Q: How does the starting design, a 78-residue minibinder, sit on its target, an ESAT-6-like protein from Clostridiaceae?

Target: MEGQLKVTPQDLISTSSDFRGKGNSVQSLTQEMLSLVAGLSGSWEGDASGAYTKKFADLSGDITKINNKIKEHVEDLQEMARQYQTAEDANTEAHNAMSSTYID

Starting design: DDLADLINENEEFIDEARKLAKKYKKKKGPDAKLIKALNKIAKKLKSIIKDDEIKKLYKEEEKLKKKFKKAKKKKKKR

Modelled complex:
Amino acid sequence: MEGQLKVTPQDLISTSSDFRGKGNSVQSLTQEMLSLVAGLSGSWEGDASGAYTKKFADLSGDITKINNKIKEHVEDLQEMARQYQTAEDANTEAHNAMSSTYID
Amino acid sequence: DDLADLINENEEFIDEARKLAKKYKKKKGPDAKLIKALNKIAKKLKSIIKDDEIKKLYKEEEKLKKKFKKAKKKKKKR
């Protein structure tokens, strides 16, 4: 049992950072892909160039949706980390108050 | 989850983009350079989206959500 199913803020932040890294990579690659497609639109096979351009515009929209969903996961994990840290701080304050002895 | 669904929906589309880039790979001149670069980028996108890098993070997130939910209930129970 993983320490009574404990979760740490570090676990949540680490996972959110990994998601953010993947989101950044997806966004960067998508922008590079769109730039290449724009360069091809005048050089592509004539009959197919319009349909191909539309397919890449649709891809760009779908990749934007993927990136937005990745951002949602990052924000969810960060919010969970904030809530866990707040609860952990409250438990520490209660623990200190309870374990405090009036020696002085 | 919504991210996993979007990844699956776009896997087919990314594969289509790779097929088109591969179809024009043998052309020479400036178009050949751009098509080769496009195929390389589509392969990298497929690796990120399809080849379990994000799916692993999604599964890890699900585990963390369950642990967080249980920790929150355990705190409230006391």
């Amino acid at each position: 049992m993983e320490g009574q199913l404990k979760v740490t803020p570090q676990d949540l932040i680490s996972t959110s950072s990994d998601f953010r890294g993947k989101g950044n990579s997806v966004q960067s690659l998508t922008q590079e892909m769109l730039s290449l497609v724009a360069g091809l639109s005048g050089s592509w096979e004539g009959d197919a160039s319009g349909a191909y351009t539309k397919k890449f515009a649709d891809l760009s929209g779908d990749i934007t949706k993927i990136n937005n969903k990745i951002k949602e996961h990052v924000e969810d994990l960060q919010e969970m980390a904030r809530q866990y840290q707040t609860a952990e701080d409250a438990n520490t304050e209660a623990h200190n108050a309870m374990s405090s002895t009036y020696i002085d | 989850d919504d991210l996993a669904d979007l990844i699956n929906e776009n896997e087919e589309f990314i594969d289509e983009a790779r097929k088109l880039a591969k179809k024009y790979k043998k052309k020479k001149g400036p178009d050949a350079k751009l098509i080769k670069a496009l195929n390389k980028i589509a392969k990298k996108l497929k690796s990120i989206i399809k080849d379990d890098e994000i799916k692993k993070l999604y599964k890890e997130e699900e585990k963390l959500k369950k642990k967080f939910k249980k920790a929150k209930k355990k705190k409230k129970k006391r």

A: All three binder helices meet a largely helical surface. Helix 1 follows the target from Tyr52 to His73, helix 2 covers its hydrophobic stretch from Val26 to Trp44, and helix 3 lies across its Phe19, Leu77 and Met80. The structures and every shift in binding described here are computational predictions, unconfirmed by measurement.

Q: What happens with Asp31→Leu + Lys74→Pro in the binder?

A: Asp31 hydrogen-bonds to target Ser43, and Lys74 grazes target Gln4. Computed binding hardly changes. Leu31 rests against target Leu40 and Trp44, perhaps making up for the lost bond, while Pro74 has no lasting contact. The starting design remains the current lead, which only a predicted improvement replaces.

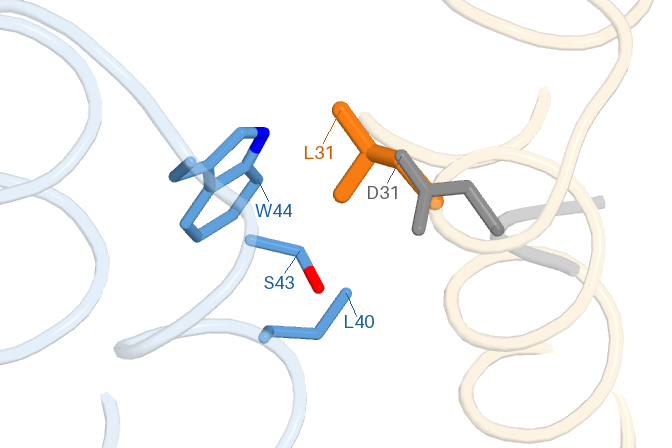
Asp31→Leu near target Leu40, Ser43 and Trp44, with the old side chain gray, the new one orange and target residues blue. Throughout, dashed lines are the polar contacts of just the one model drawn; the text goes by what most predictions agree on, which may be fewer bonds.

Q: And Glu61→Phe, in helix 3?

A: Glu61 touches target Phe19, His73 and Leu77, hydrogen-bonds to that histidine, and sits near the like-charged Asp76. The variant is disfavored by the calculation. No reliable bound structure emerges, so contacts cannot explain why.

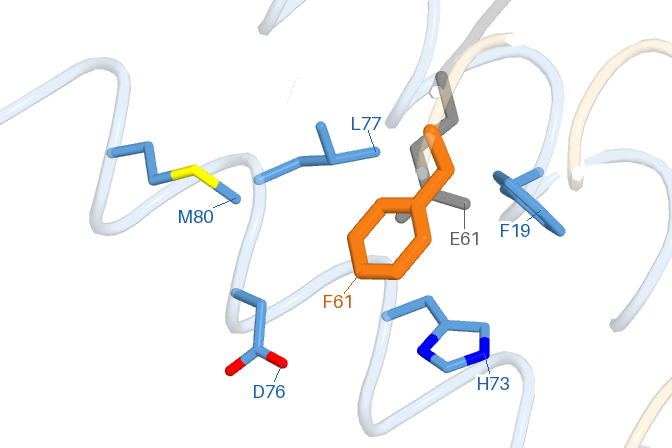
Glu61→Phe among target Phe19, His73, Asp76 and Leu77.

Q: What about reversing a charge with Asp31→Lys?

A: This replaces the helix 2 partner of target Ser43, and predicted binding stays about level. Lys31 leans on target Trp44 instead, again suggesting that the hydrogen bond is replaceable.

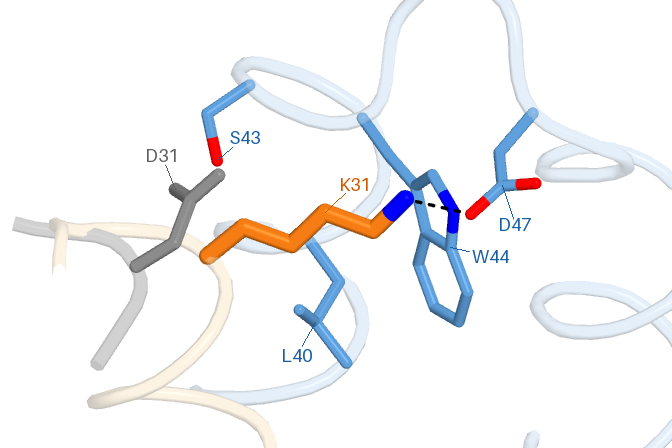
Asp31→Lys beside target Ser43, Trp44 and Asp47.

Q: How does Leu3→Trp + Phe13→Glu fare?

A: In helix 1, Leu3 contacts target Lys69, Ile70 and His73, and Phe13 contacts target Lys55, Asp58 and Leu59. The calculation shows no clear preference. Trp3 keeps the same partners. Glu13 forms a salt bridge with target Lys55 but approaches target Asp62, so attraction and repulsion may cancel.

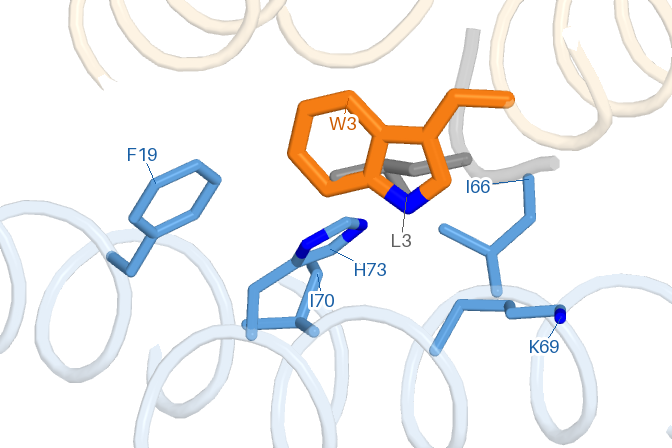
Leu3→Trp against target Lys69, Ile70 and His73.

Q: What does Glu16→Asp do?

A: Glu16, in helix 1, makes a salt bridge with target Lys55. The variant is expected to bind about equally well. Asp16 preserves the bridge, so the shorter acid apparently reaches far enough.

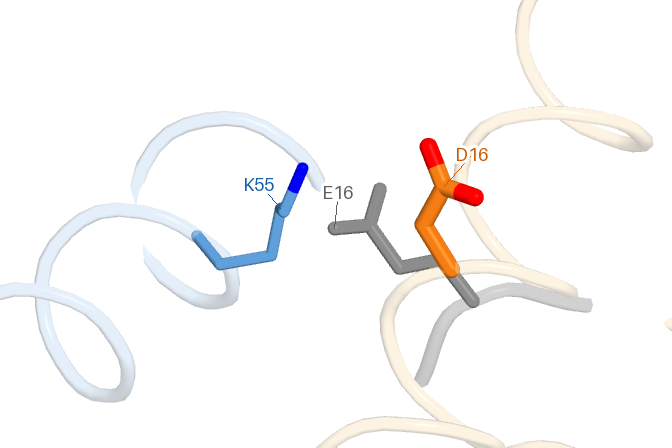
Glu16→Asp next to target Lys55.

Q: And Glu61→Asn?

A: Replacing the glutamate that meets target Phe19, His73 and Leu77 this way is predicted to impair binding. The model cannot place the binder with confidence. Asparagine may be too short to cover that patch, though this is conjecture.

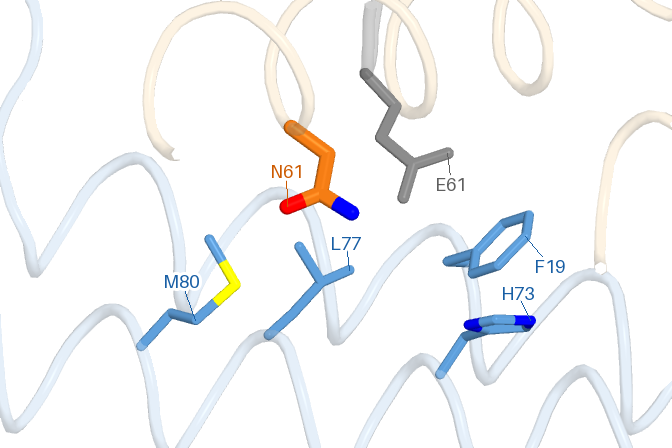
Glu61→Asn with target Phe19, His73 and Leu77.

Q: What about Asp1→Thr, at the binder's tip?

A: Asp1 has no stable partner on the target. Computed binding is essentially unchanged. Thr1 finds no partner either, which probably explains the indifference.

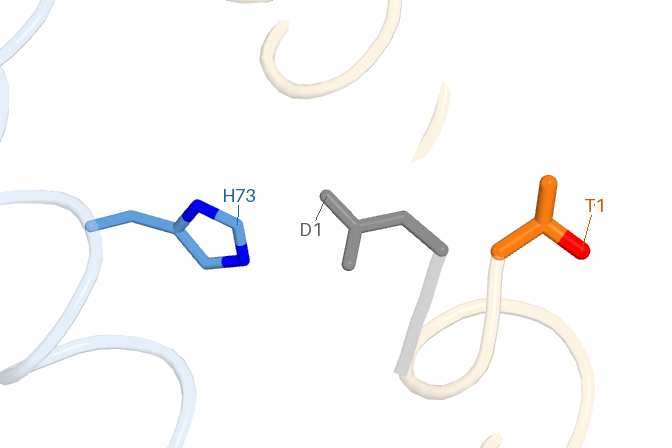
Asp1→Thr shown with target His73.

Q: What comes of Tyr58→Met + Lys67→Gln?

A: These helix 3 residues touch target His73 and Val7, respectively. The pair is neither favored nor disfavored. Met58 meets target Phe19, while Gln67 keeps the valine contact and hydrogen-bonds to the backbone of target Leu5. The new contacts may simply balance those given up.

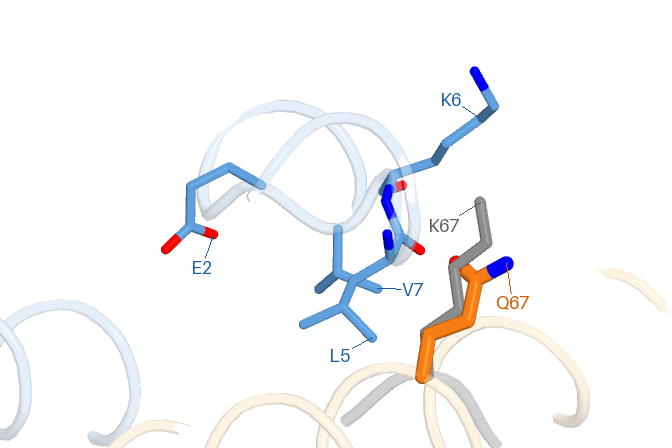
Lys67→Gln alongside target Leu5 and Val7.

Q: And Asp2→Ser?

A: Asp2 forms a salt bridge from the start of helix 1 to target Lys69. Predicted binding holds steady. Ser2 makes no persistent contact, so that bridge seems to contribute little.

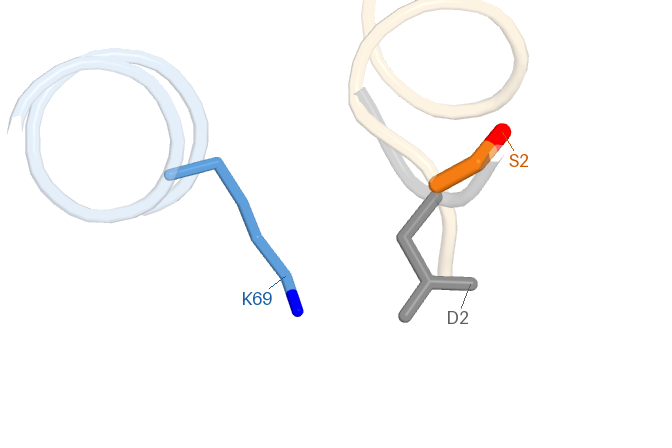
Asp2→Ser near target Lys69.

Q: How about Phe13→Asn?

A: The ring lies against target Lys55, Asp58 and Leu59, a partly charged patch. Computed binding goes up, and this variant becomes the current lead. Asn13 hydrogen-bonds to target Asp62. A neutral amide can donate a bond to that acid, whereas glutamate would repel it, which may explain the gain. Elsewhere, binder Leu20 and Tyr24 add contacts, and target Lys69 trades its salt bridge for a bond to the backbone of binder Asp1.

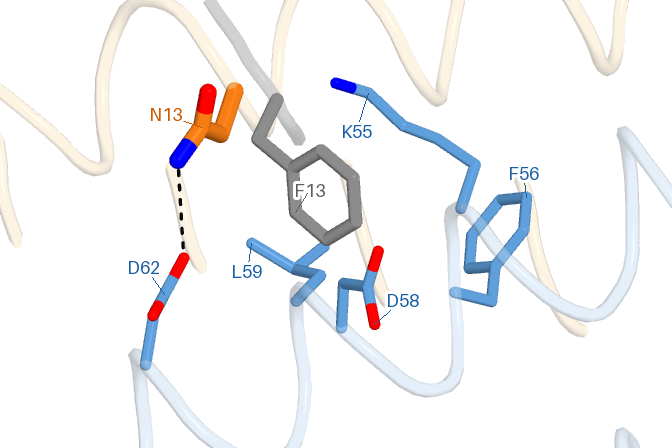
Phe13→Asn amid target Lys55, Asp58, Leu59 and Asp62.

Q: With Asn13 in place, what does Glu16→Phe + Leu45→Gln do?

A: Glu16 pairs with target Lys55, and Leu45, in helix 2, nestles against target Val26, Leu29 and Met33. The variant is expected to be a much weaker binder, and has no trustworthy docked structure. Putting a polar group into a hydrophobic patch could be costly, as could losing the lysine's partner, but the effects cannot be separated.

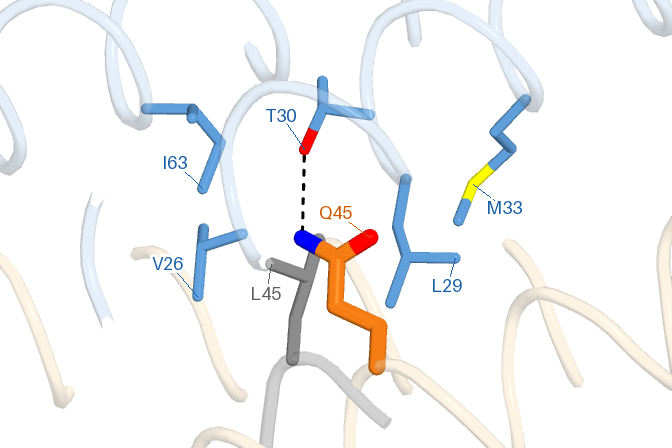
Leu45→Gln facing target Val26, Leu29 and Met33.

Q: And Asn10→Thr?

A: Asn10 reaches from helix 1 to target Asp62, Ile63 and Ile66. Computed binding goes down. Thr10 only brushes these residues and target Leu59, and contacts slip elsewhere too. The short, branched side chain probably fills this spot less well.

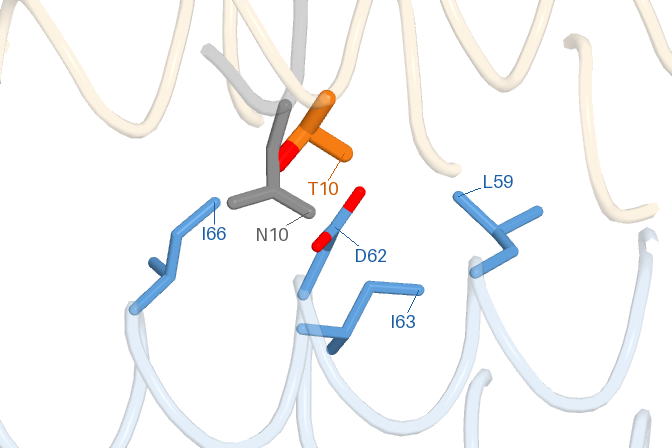
Asn10→Thr opposite target Leu59, Asp62, Ile63 and Ile66.

Q: What happens with Asn13→Thr + Glu16→Arg?

A: Asn13 bonds to target Asp62, and Glu16 to target Lys55. The calculation strongly disfavors the pair and yields no dependable bound arrangement. Arginine may repel the lysine and threonine may miss the aspartate, but neither substitution can be blamed individually.

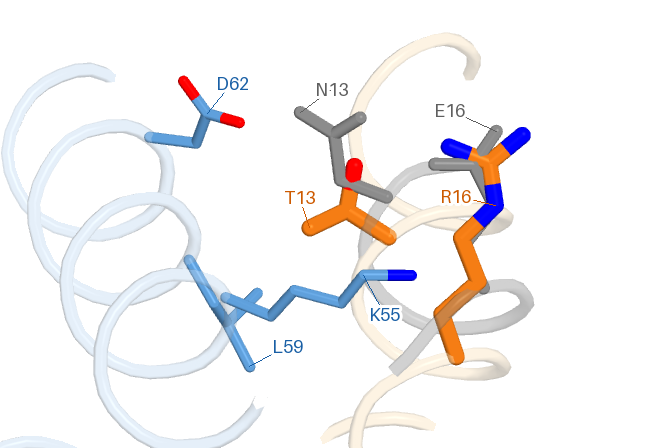
Asn13→Thr + Glu16→Arg near target Lys55, Leu59 and Asp62.

Q: What about Ile7→Leu?

A: Ile7, in helix 1, only skims target Ile66. Predicted binding is much the same. Leu7 makes fuller contact there, apparently too small a difference to matter, so Ile7 stays.

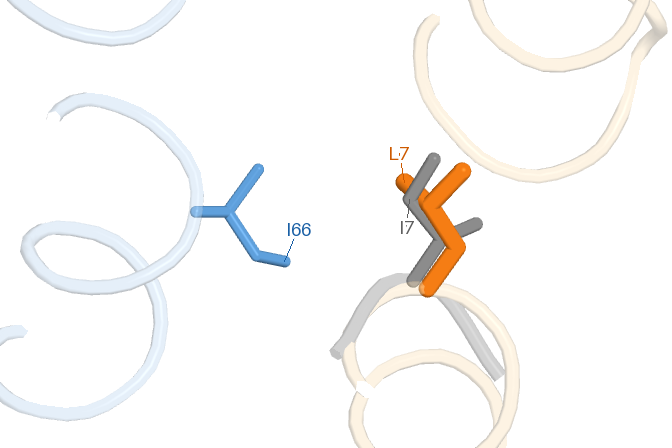
Ile7→Leu beside target Ile66.

Q: How does Tyr58→Ile + Glu61→Phe turn out?

A: Both old residues touch target His73, with Glu61 hydrogen-bonding to it and also meeting target Phe19 and Leu77. The pair is predicted to improve binding, and both substitutions join Asn13 in the current lead. Phe61 lies against target Phe19, His73, Asp76 and Leu77, while Ile58 just grazes target Phe19.

Glu61→Phe alone is disfavored in the starting design, so context matters. Removing the bulky tyrosine may let the new ring settle on this partly hydrophobic patch. However, binder position 13 also differs between those variants, and none isolates Ile58.

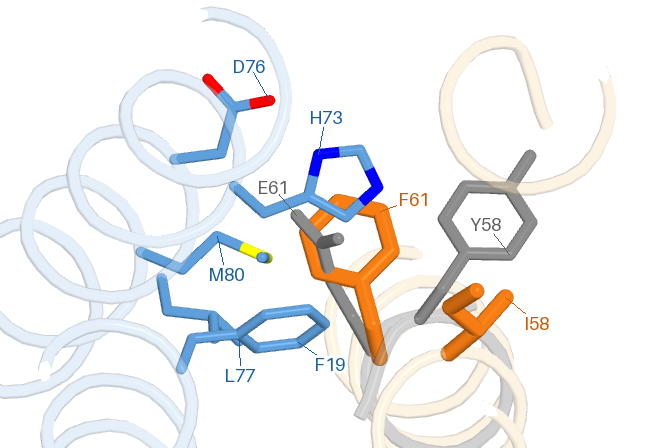
Tyr58→Ile + Glu61→Phe among target Phe19, His73, Asp76 and Leu77.

Q: And Phe61→Leu + Phe68→Trp?

A: Phe61 covers the patch just described, and Phe68, farther along helix 3, contacts target Met80, Gln83 and Tyr84. Computed binding drops sharply, leaving the binder's placement uncertain. Leucine might underfill one site, or tryptophan might crowd the other.

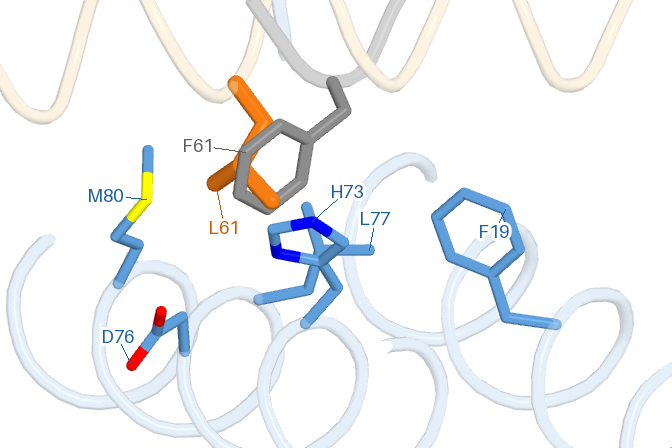
Phe61→Leu with target Phe19, His73, Leu77 and Met80.

Q: What does Glu16→Gln do?

A: It removes the charge that pairs with target Lys55, and the calculation is largely indifferent. Gln16 touches and hydrogen-bonds to the lysine, suggesting that a neutral acceptor suffices. The current lead keeps Glu16.

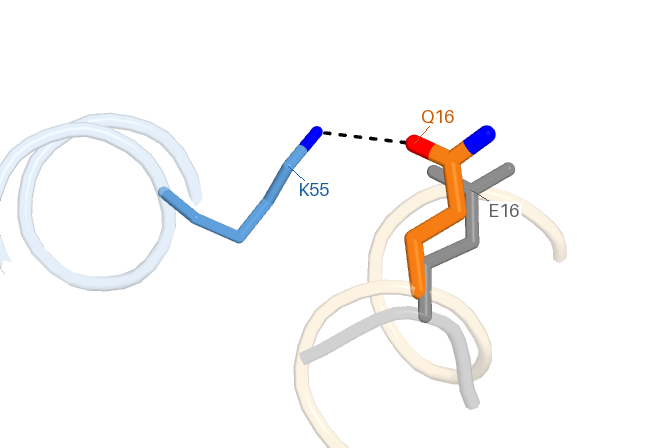
Glu16→Gln facing target Lys55.

Q: And Ile54→Met?

A: Ile54, early in helix 3, makes only glancing contact with target Ile70. The variant is favored by the calculation and becomes the current lead. Met54 settles against target Lys22 and Ile70, probably because its longer, flexible chain reaches both. Nearby, the backbone of binder Ile48 gains a hydrogen bond to target Lys22, and binder Ile49 meets target Ile66.

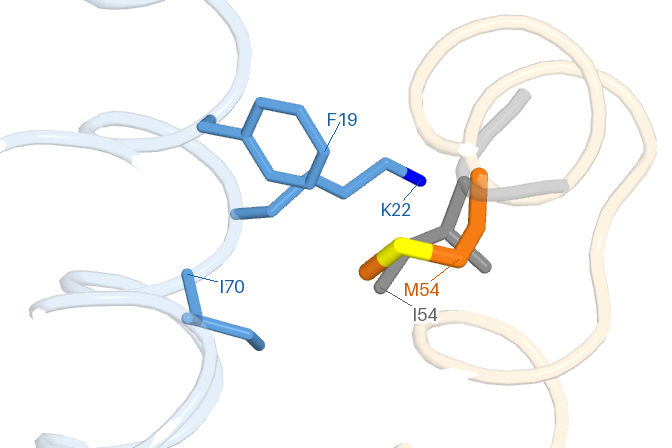
Ile54→Met near target Phe19, Lys22 and Ile70.

Q: Which design comes out best overall?

A: The one carrying Phe13→Asn + Ile54→Met + Tyr58→Ile + Glu61→Phe. It is expected to be a far stronger binder than the starting design, and its interface is modelled with confidence.

Final design: DDLADLINENEENIDEARKLAKKYKKKKGPDAKLIKALNKIAKKLKSIIKDDEMKKLIKEFEKLKKKFKKAKKKKKKR

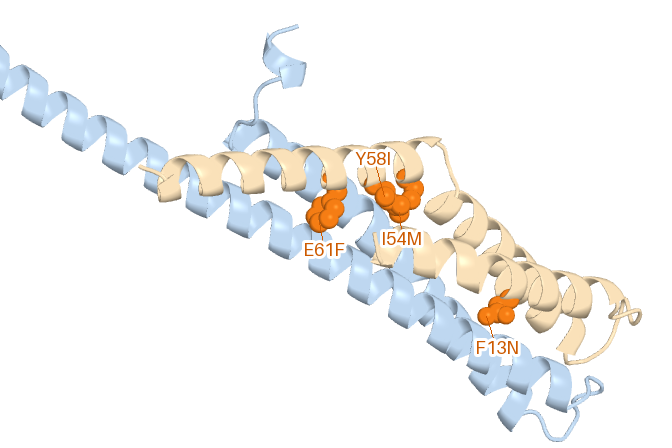
The final complex, with the target pale blue, the binder pale orange and side chains that differ from the start as orange spheres.

Q: So what does this target want from a binder?

A: The predictions favor broad hydrophobic contact, with polar partners for certain target charges. In the model, binder Leu34, Ile35, Leu38, Ile41 and Leu45 cover the target from Val26 to Leu40. Binder Leu3, Leu6 and Ile7 gather around target Ile66 and Ile70, while binder Leu57, Leu64 and Phe68 extend the contact along helix 3. Most of these roles rest on the structure alone.

The variants point to a long, flexible hydrophobic residue at binder position 54, and to phenylalanine at 61 when accompanied by isoleucine at 58. Near target Asp62, they favor asparagine at binder positions 10 and 13. Opposite target Lys55, position 16 accepts either acid or glutamine. Binder positions 1, 2 and 31 tolerate the substitutions tried.

The predictions argue against threonine at 10, and against asparagine or phenylalanine at 61 in the otherwise unchanged starting design. The largest computed losses come from pairs, where blame is unresolved: Phe16 with a polar Gln45, Thr13 with a positive Arg16, and Leu61 with a bulky Trp68.